Client: How does a binder grip a surface crowded with acidic side chains, which are costly to strip of water, while also covering the hydrophobic residues among them? That is the problem at this site on a DUF6894 domain-containing protein from Mesorhizobium.

The target sequence is: MALYYFDVRDNDRLFPDDEGTRLAGGLNAARAEAFAALADYVREIAPPDRRCCLAIEVRDEHSQPILKATMTFEFELIGRQI

The starting nanobody is: QVQLVESGGGMVQPGGSLRLSCAASGFTFEIRYMSWVRRAPGKGPEWVSTIGILNGRAYYADSVKGRFTISRDNAKNTLYLQMNSLKPEDTALYYCARDKRPSGPGGEYDHWGQGTQVTVSS

Predicted complex (target, then binder):
Amino acid sequence: MALYYFDVRDNDRLFPDDEGTRLAGGLNAARAEAFAALADYVREIAPPDRRCCLAIEVRDEHSQPILKATMTFEFELIGRQI
Amino acid sequence: QVQLVESGGGMVQPGGSLRLSCAASGFTFEIRYMSWVRRAPGKGPEWVSTIGILNGRAYYADSVKGRFTISRDNAKNTLYLQMNSLKPEDTALYYCARDKRPSGPGGEYDHWGQGTQVTVSS
Repeated sequence: MALYYFDVRDNDRLFPDDEGTRLAGGLNAARAEAFAALADYVREIAPPDRRCCLAIEVRDEHSQPILKATMTFEFELIGRQI
Repeated sequence: QVQLVESGGGMVQPGGSLRLSCAASGFTFEIRYMSWVRRAPGKGPEWVSTIGILNGRAYYADSVKGRFTISRDNAKNTLYLQMNSLKPEDTALYYCARDKRPSGPGGEYDHWGQGTQVTVSS
């Protein structure tokens, strides 16, 4: 079991994870958890107007960044908007 | 230290309403899945409702859909459960619970409070 911290980034805003989560399986488990958290976050937010950058930023037990899972959305209106 | 403190319980007649509150402290409330779980006399824990991170999508057990509304106020670190059209079978000790996982809902909780009693009777 190792301790990992899963910070949430919503464009310019960072929400730090103060406590972290203990996971068995090391970096592979941390990557899977970050992916799952990002997927849930995307499903829960309102659709962005134009562009949105969402990320889960993972830190190890020494608060060192080790992984960032990022999703970027861009919406472009095509053609005439009436 | 993580703390969850429930309040707002009480005695109410069938058809009545109550609003439960859960004051959270000691963690980044906005990024945690939060749930209400209840325990009726002589029964095991029953999941009631979950709210997702940030502006939060709400999920409900079938037994409370349409009657209960979960919400969160991230500025006040407070979780709410508005309970309407209460029935005798809603009588239970209601717990505010924090989901163990950063992704959710997993159904495993790492912290909960002492609970607040809701009693629905004539």

Consultant: All structures and binding outcomes here are computed predictions, not measurements. Numbering runs sequentially along each chain, not by an antibody scheme. Initially, the binder's CDR1 loop covers target F15, CDR2 meets target Y41 and E44, and CDR3 reaches target E19, E33 and D40. Each round mutates the incumbent, the best binder so far, and is judged against it.

Client: Round 1 is T28F+R57Q. T28 touches target F15 and hydrogen-bonds to the P16 backbone, while R57 rests against target E44. What happens?

Consultant: The variant is predicted to bind worse, with no reliable pose. Phenylalanine cannot supply threonine's side-chain hydrogen bond, which may matter, but either mutation could be responsible.

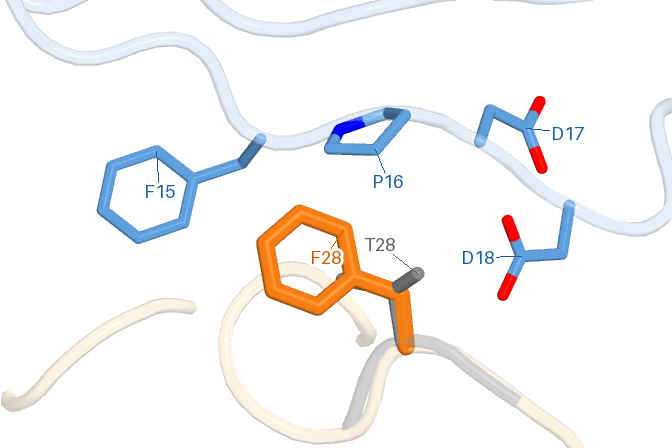
T28F is overlaid on the earlier pose near target F15 and P16, with the old side chain gray, the new orange and target residues blue. Here and below, any dashes link polar atoms that lie close in one sampled model; the description keeps to bonds found in a majority of the models.

Client: What about P105S+G106S, where neither CDR3 residue has a steady target contact?

Consultant: Predicted affinity increases, making this the incumbent. S105 grazes target D40, S106 makes no lasting contact, and binder S103 loses its hydrogen bonding to target E33. The contacts don't explain the gain; altered loop geometry might.

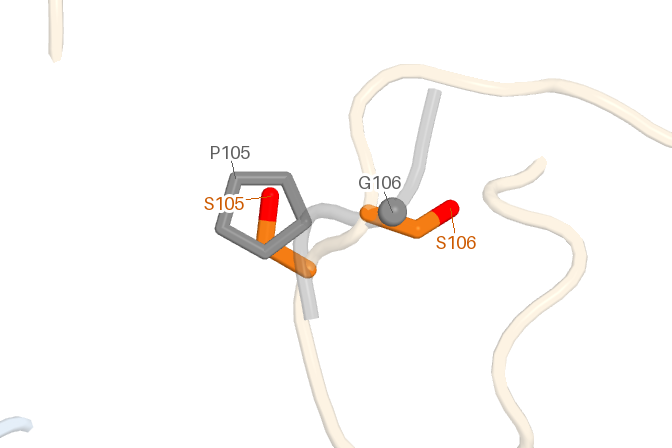
The binder is shown around P105S+G106S.

Client: Round 3 is G52R in CDR2. The glycine just brushes target E44.

Consultant: That is predicted to be very harmful, and no dependable pose emerges. Although arginine complements an acid, there may be no room for it here.

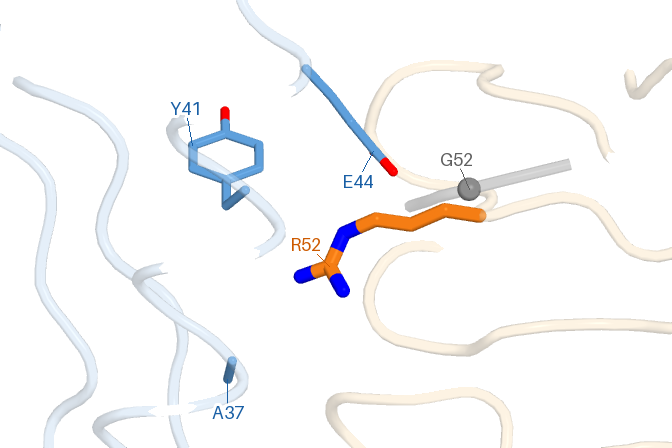
G52R appears with target A37, Y41 and E44.

Client: And I31P+P102G? I31 lies against target V8, F15 and D17, and P102 against target F6, T21 and E33.

Consultant: The calculation strongly disfavors the pair and leaves the pose uncertain. Proline could distort CDR1, while glycine removes a ring that offers CDR3 both packing and rigidity. Their effects can't be separated.

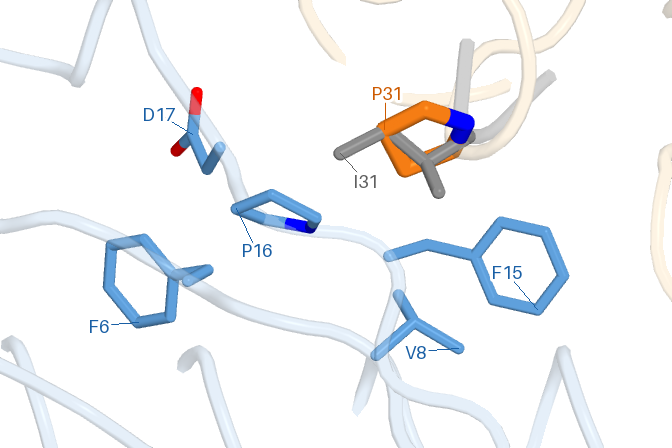
I31P is overlaid on the earlier pose beside target V8, F15 and D17.

Client: Round 5 is I53M+R101G. I53 contacts target Y41, and R101 forms a salt bridge with target E33.

Consultant: Predicted affinity decreases, without a trustworthy pose. Deleting a positive charge beside an acid is a plausible cause, though the more flexible methionine may contribute.

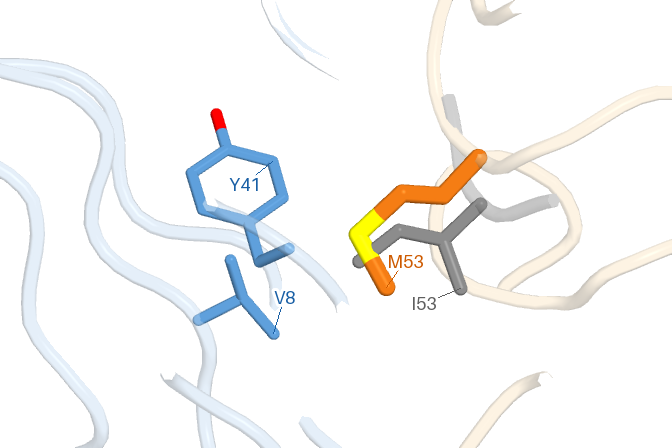
I53M is shown with target V8 and Y41.

Client: How does Y33F+L54E fare? Y33 touches and hydrogen-bonds to target E44, while L54 sits against target F15 and Y41.

Consultant: It is predicted to destabilize the complex severely, and the binder can't be placed reliably. Losing the hydroxyl could hurt, as could putting a carboxylate against aromatic rings on an acidic surface.

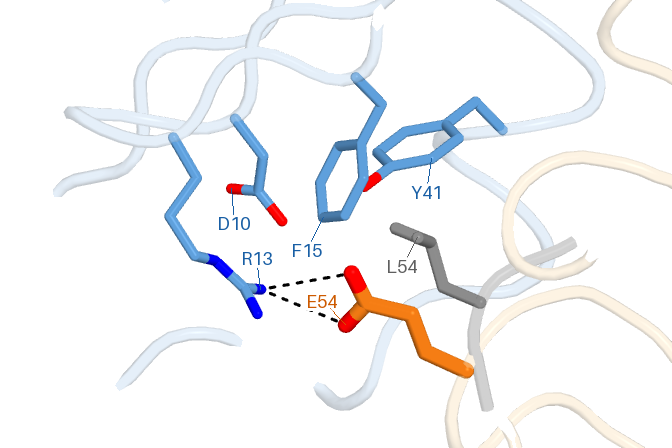
L54E appears among target D10, R13, F15 and Y41.

Client: Round 7 changes that same leucine alone, with L54Y.

Consultant: This is predicted to bind worse, again with an unresolved pose. Leucine's smaller, nonpolar side chain probably fits better beside the target's rings.

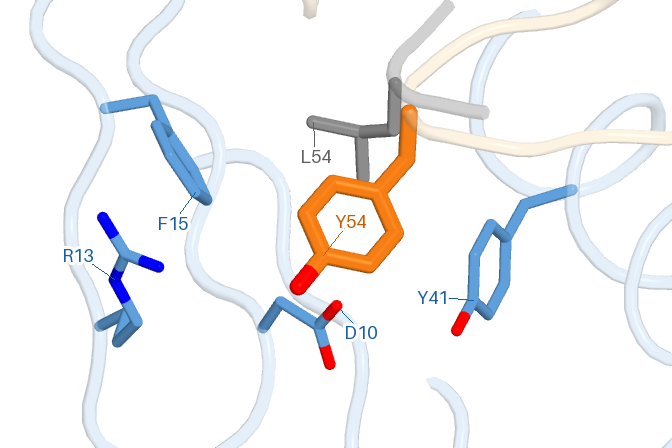
L54Y is drawn with target D10, R13, F15 and Y41.

Client: What does D99G do? This CDR3 aspartate has no consistent partner on the target.

Consultant: Predicted affinity increases greatly, and the mutation joins the incumbent. G99 has no consistent partner either, so the effect seems indirect. Removing a negative charge may ease repulsion from the acidic target, or glycine may let the loop settle differently.

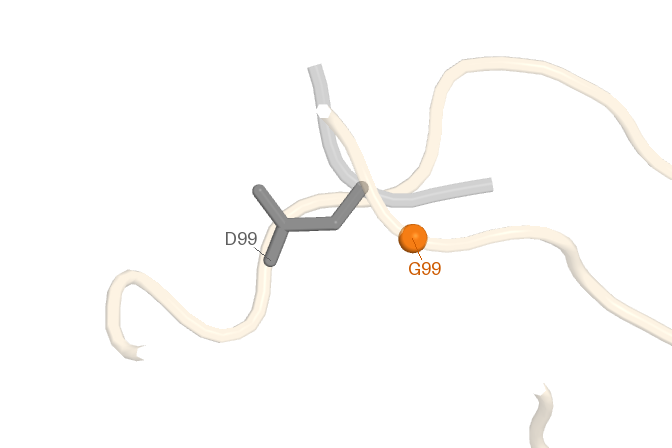
The binder is shown around D99G.

Client: Round 9, S106G, restores the original glycine. The serine makes no steady target contact.

Consultant: The reversal is predicted to be harmful, so S106 stays. G106 doesn't engage the target either, but binder S105 loses its backbone hydrogen bond to target D40. Serine at 106 may help hold its neighbor in position.

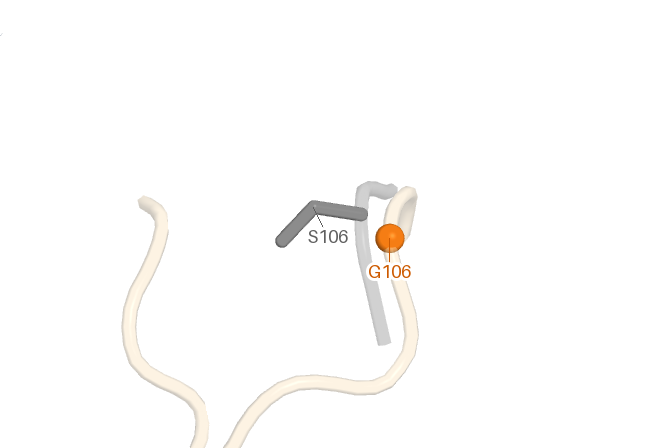
S106G is shown with the old binder overlaid on the new pose.

Client: And R32Y in CDR1? The arginine currently forms a salt bridge with target E19.

Consultant: It is predicted to stabilize the complex and is carried forward. Y32 hydrogen-bonds to E19. Elsewhere, binder L54 gains contact with target I45, binder Y59 with target E44, and binder R101 forms a salt bridge with target D17. Tyrosine may satisfy the acid while letting the whole interface seat better.

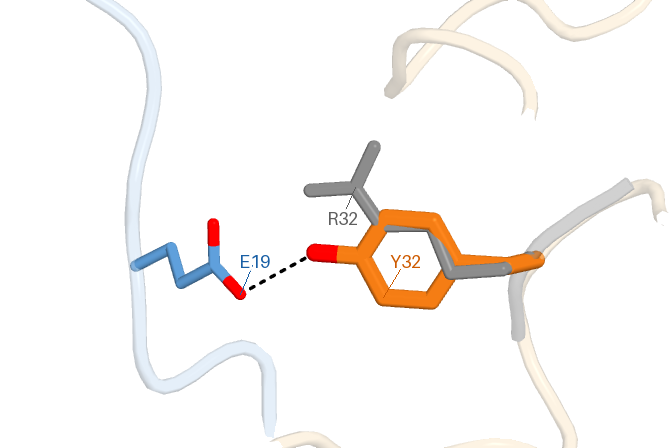
R32Y appears beside target E19.

Client: Round 11 is S103T. In the incumbent, this CDR3 serine hydrogen-bonds to target E33 through both backbone and side chain.

Consultant: The calculation disfavors it. T103 presses against target F6, E33 and A37 without those bonds, and binder L54 loses target I45. The added methyl probably disturbs the hydrogen-bond geometry.

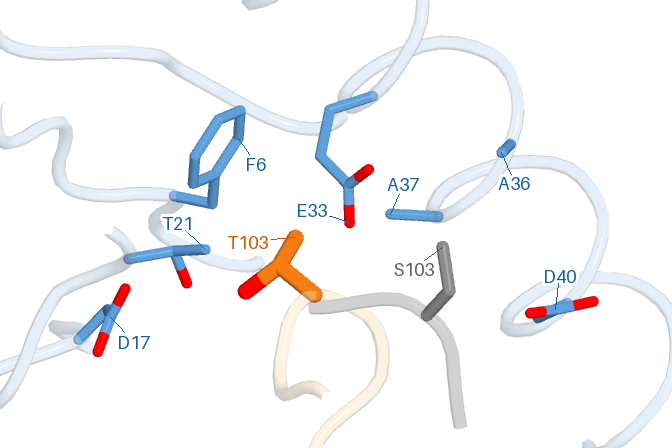
S103T is shown with target residues including F6, E33 and A37.

Client: What about N55Y in CDR2, where asparagine only skims target E44?

Consultant: Predicted affinity decreases sharply. Y55 finds no stable contact. Binder L54 trades target D10 for Y41, binder Y33 loses target Y41, and binder Y32 loses its bond to target E19. The bulky ring may shift both CDR1 and CDR2.

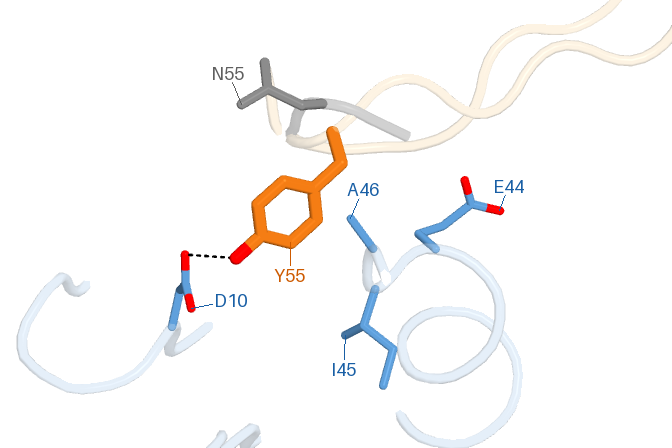
N55Y is drawn with target D10, E44, I45 and A46.

Client: Round 13 is S105R. The serine's backbone and hydroxyl both hydrogen-bond to target D40.

Consultant: It is predicted to be harmless but no improvement, so the incumbent stands. R105 makes only glancing contact with D40. Perhaps those bonds are dispensable, or the added positive charge offsets their loss.

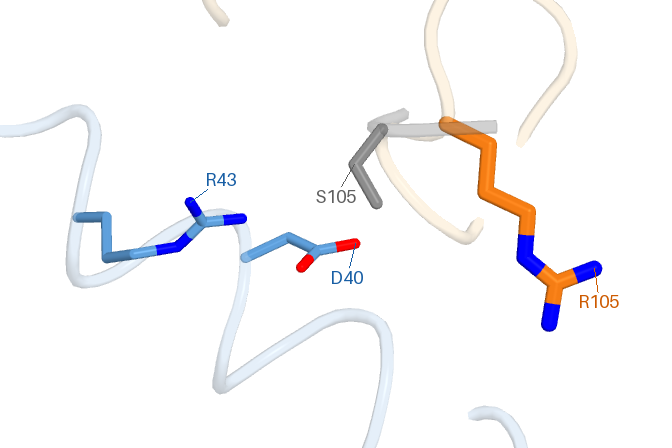
S105R appears near target D40 and R43.

Client: How about I53V, shortening the CDR2 side chain that meets target Y41?

Consultant: Predicted affinity is about unchanged, and isoleucine stays. V53 still touches Y41 and adds a backbone hydrogen bond to target E44. A smaller branched side chain apparently suffices.

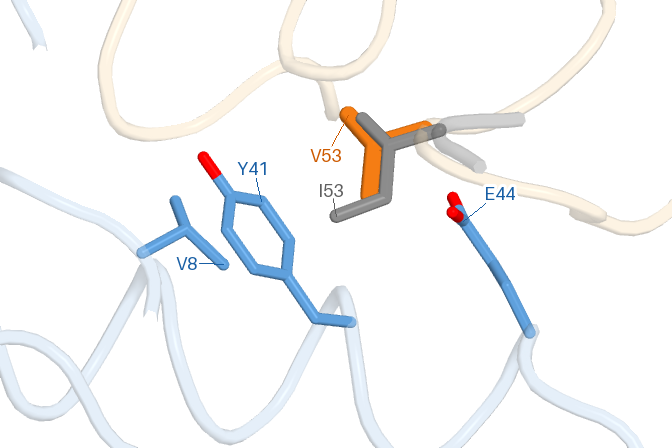
I53V is shown with target V8, Y41 and E44.

Client: And I53F, putting a ring at that contact with target Y41?

Consultant: That is predicted to bind worse. F53 reaches target D40, Y41 and E44, but binder Y33 loses Y41, and binder L54 exchanges target D10 and I45 for Y41. The ring seems to gain contacts at its neighbors' expense.

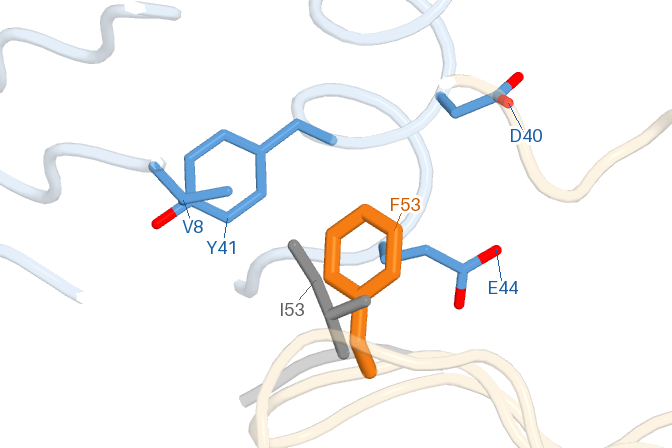
I53F appears among target V8, D40, Y41 and E44.

Client: Round 16 replaces the same isoleucine beside target Y41, with I53W.

Consultant: It is predicted to be very harmful. W53 keeps Y41, but binder Y33 loses it, binder L54 moves from target I45 to Y41, and binder Y59 loses its hydrogen bond to target E44. New CDR3 contacts with target G20 and F6 apparently can't compensate. Valine, phenylalanine and tryptophan together suggest a size limit here.

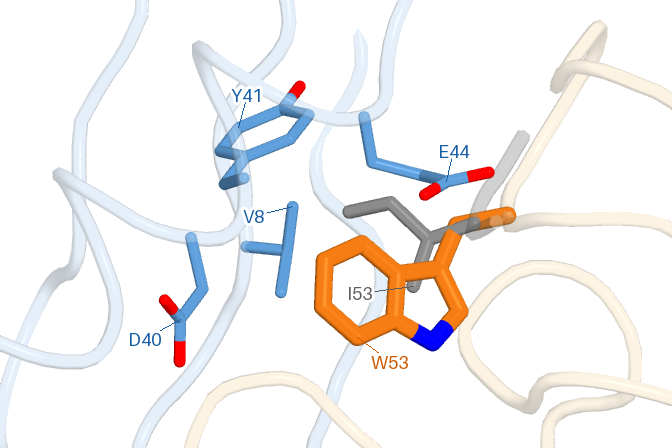
I53W is drawn with target V8, D40, Y41 and E44.

Client: What happens with R98Y? This CDR3 arginine forms a salt bridge with target E19.

Consultant: The calculation strongly disfavors it. Y98 hydrogen-bonds to E19, and binder T28 and K100 gain hydrogen bonds, but binder R101 loses its links to target F6, D17 and Y41. The same substitution is favored at position 32, so context matters: with R32 gone, E19 may depend on position 98 for a positive partner.

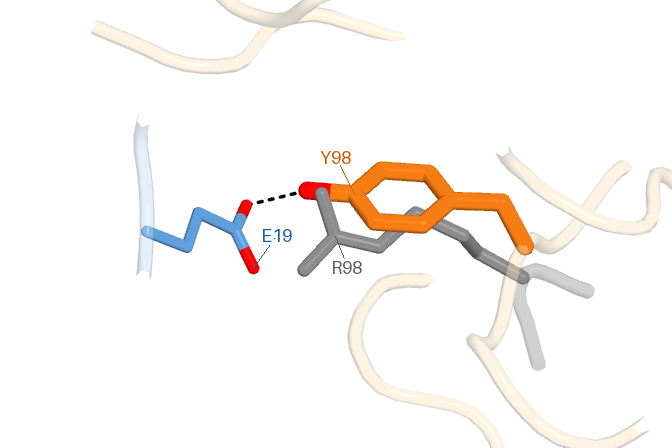
R98Y appears beside target E19.

Client: Round 18 is R57N. This CDR2 arginine hydrogen-bonds to the backbone of target R43 and, through its own backbone, to target E44.

Consultant: It is predicted to bind about equally well and isn't adopted. N57 still bonds to both residues, though the backbone-to-backbone link with E44 disappears and contacts around target Y41 and I45 rearrange. Arginine's charge seems unnecessary here.

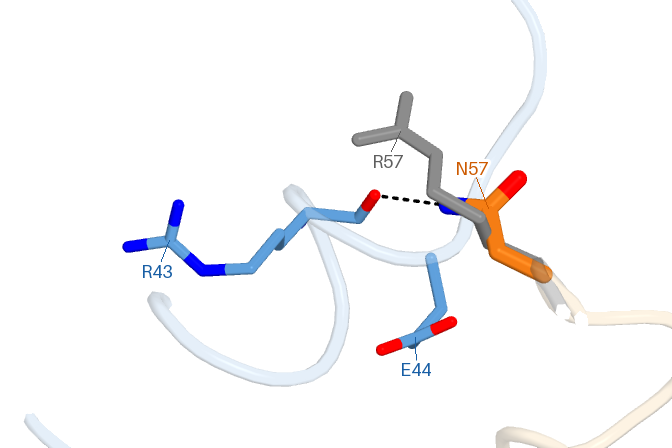
R57N is shown with target R43 and E44.

Client: And R57N+R98K? R57 has those same bonds to target R43 and E44, and R98 its salt bridge to target E19.

Consultant: The pair is predicted to destabilize the complex. N57 bonds as it does alone and K98 keeps the salt bridge, but binder Y33 loses target Y41, and binder L54 swaps target D10 and I45 for Y41. Since R57N alone is neutral, lysine is the likelier cause, perhaps because it lacks arginine's reach and flat hydrogen-bonding group.

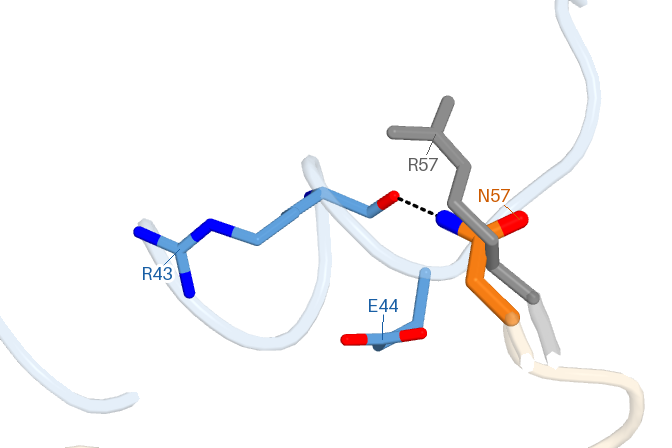
R57N from this pair is drawn with target R43 and E44.

Client: Which design comes out best overall?

Consultant: The incumbent from round 10, carrying R32Y+D99G+P105S+G106S. It is predicted to bind far better than the starting nanobody, with a confidently modelled interface.

Its sequence is: QVQLVESGGGMVQPGGSLRLSCAASGFTFEIYYMSWVRRAPGKGPEWVSTIGILNGRAYYADSVKGRFTISRDNAKNTLYLQMNSLKPEDTALYYCARGKRPSGSSGEYDHWGQGTQVTVSS

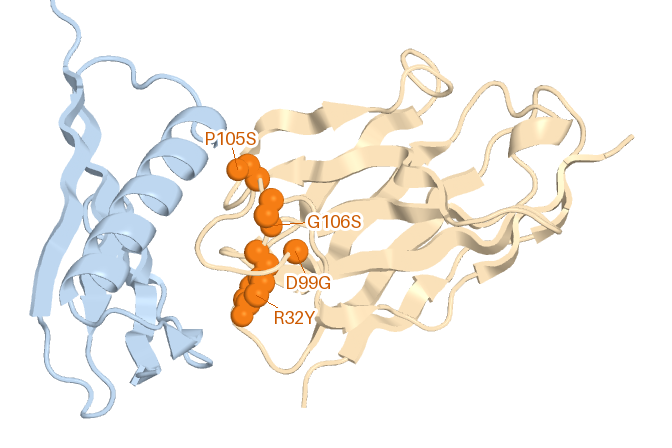
The final complex shows the target in pale blue and the binder in pale orange, with side chains that differ from the start as orange spheres.

Client: So what does this target want from a binder?

Consultant: The predictions favor compact hydrophobic side chains surrounded by well-placed partners for the acids. Binder I31, I53, L54 and P102 cover target F6, V8, F15, Y41 and I45. Position 53 suits isoleucine or valine, and 54 suits leucine. Among the polar contacts, binder Y32 and R98 serve target E19, binder R101 meets target D17, binder S103 bonds to target E33, and binder Y33 and Y59 offer hydroxyls to target E44. The case for I31, Y33, R101 and P102 rests on contacts and paired mutations, and that for Y59 on contacts alone.

Away from direct contact, the calculation favors glycine over aspartate at binder position 99 and serine over glycine at 106. Position 57 tolerates asparagine, and 105 arginine. The predictions argue against aromatic rings at 53 through 55, arginine at 52, threonine at 103 and replacing R98. They also caution against judging a mutation by its own contacts, since a side chain can touch more of the target while its neighbors lose their hold.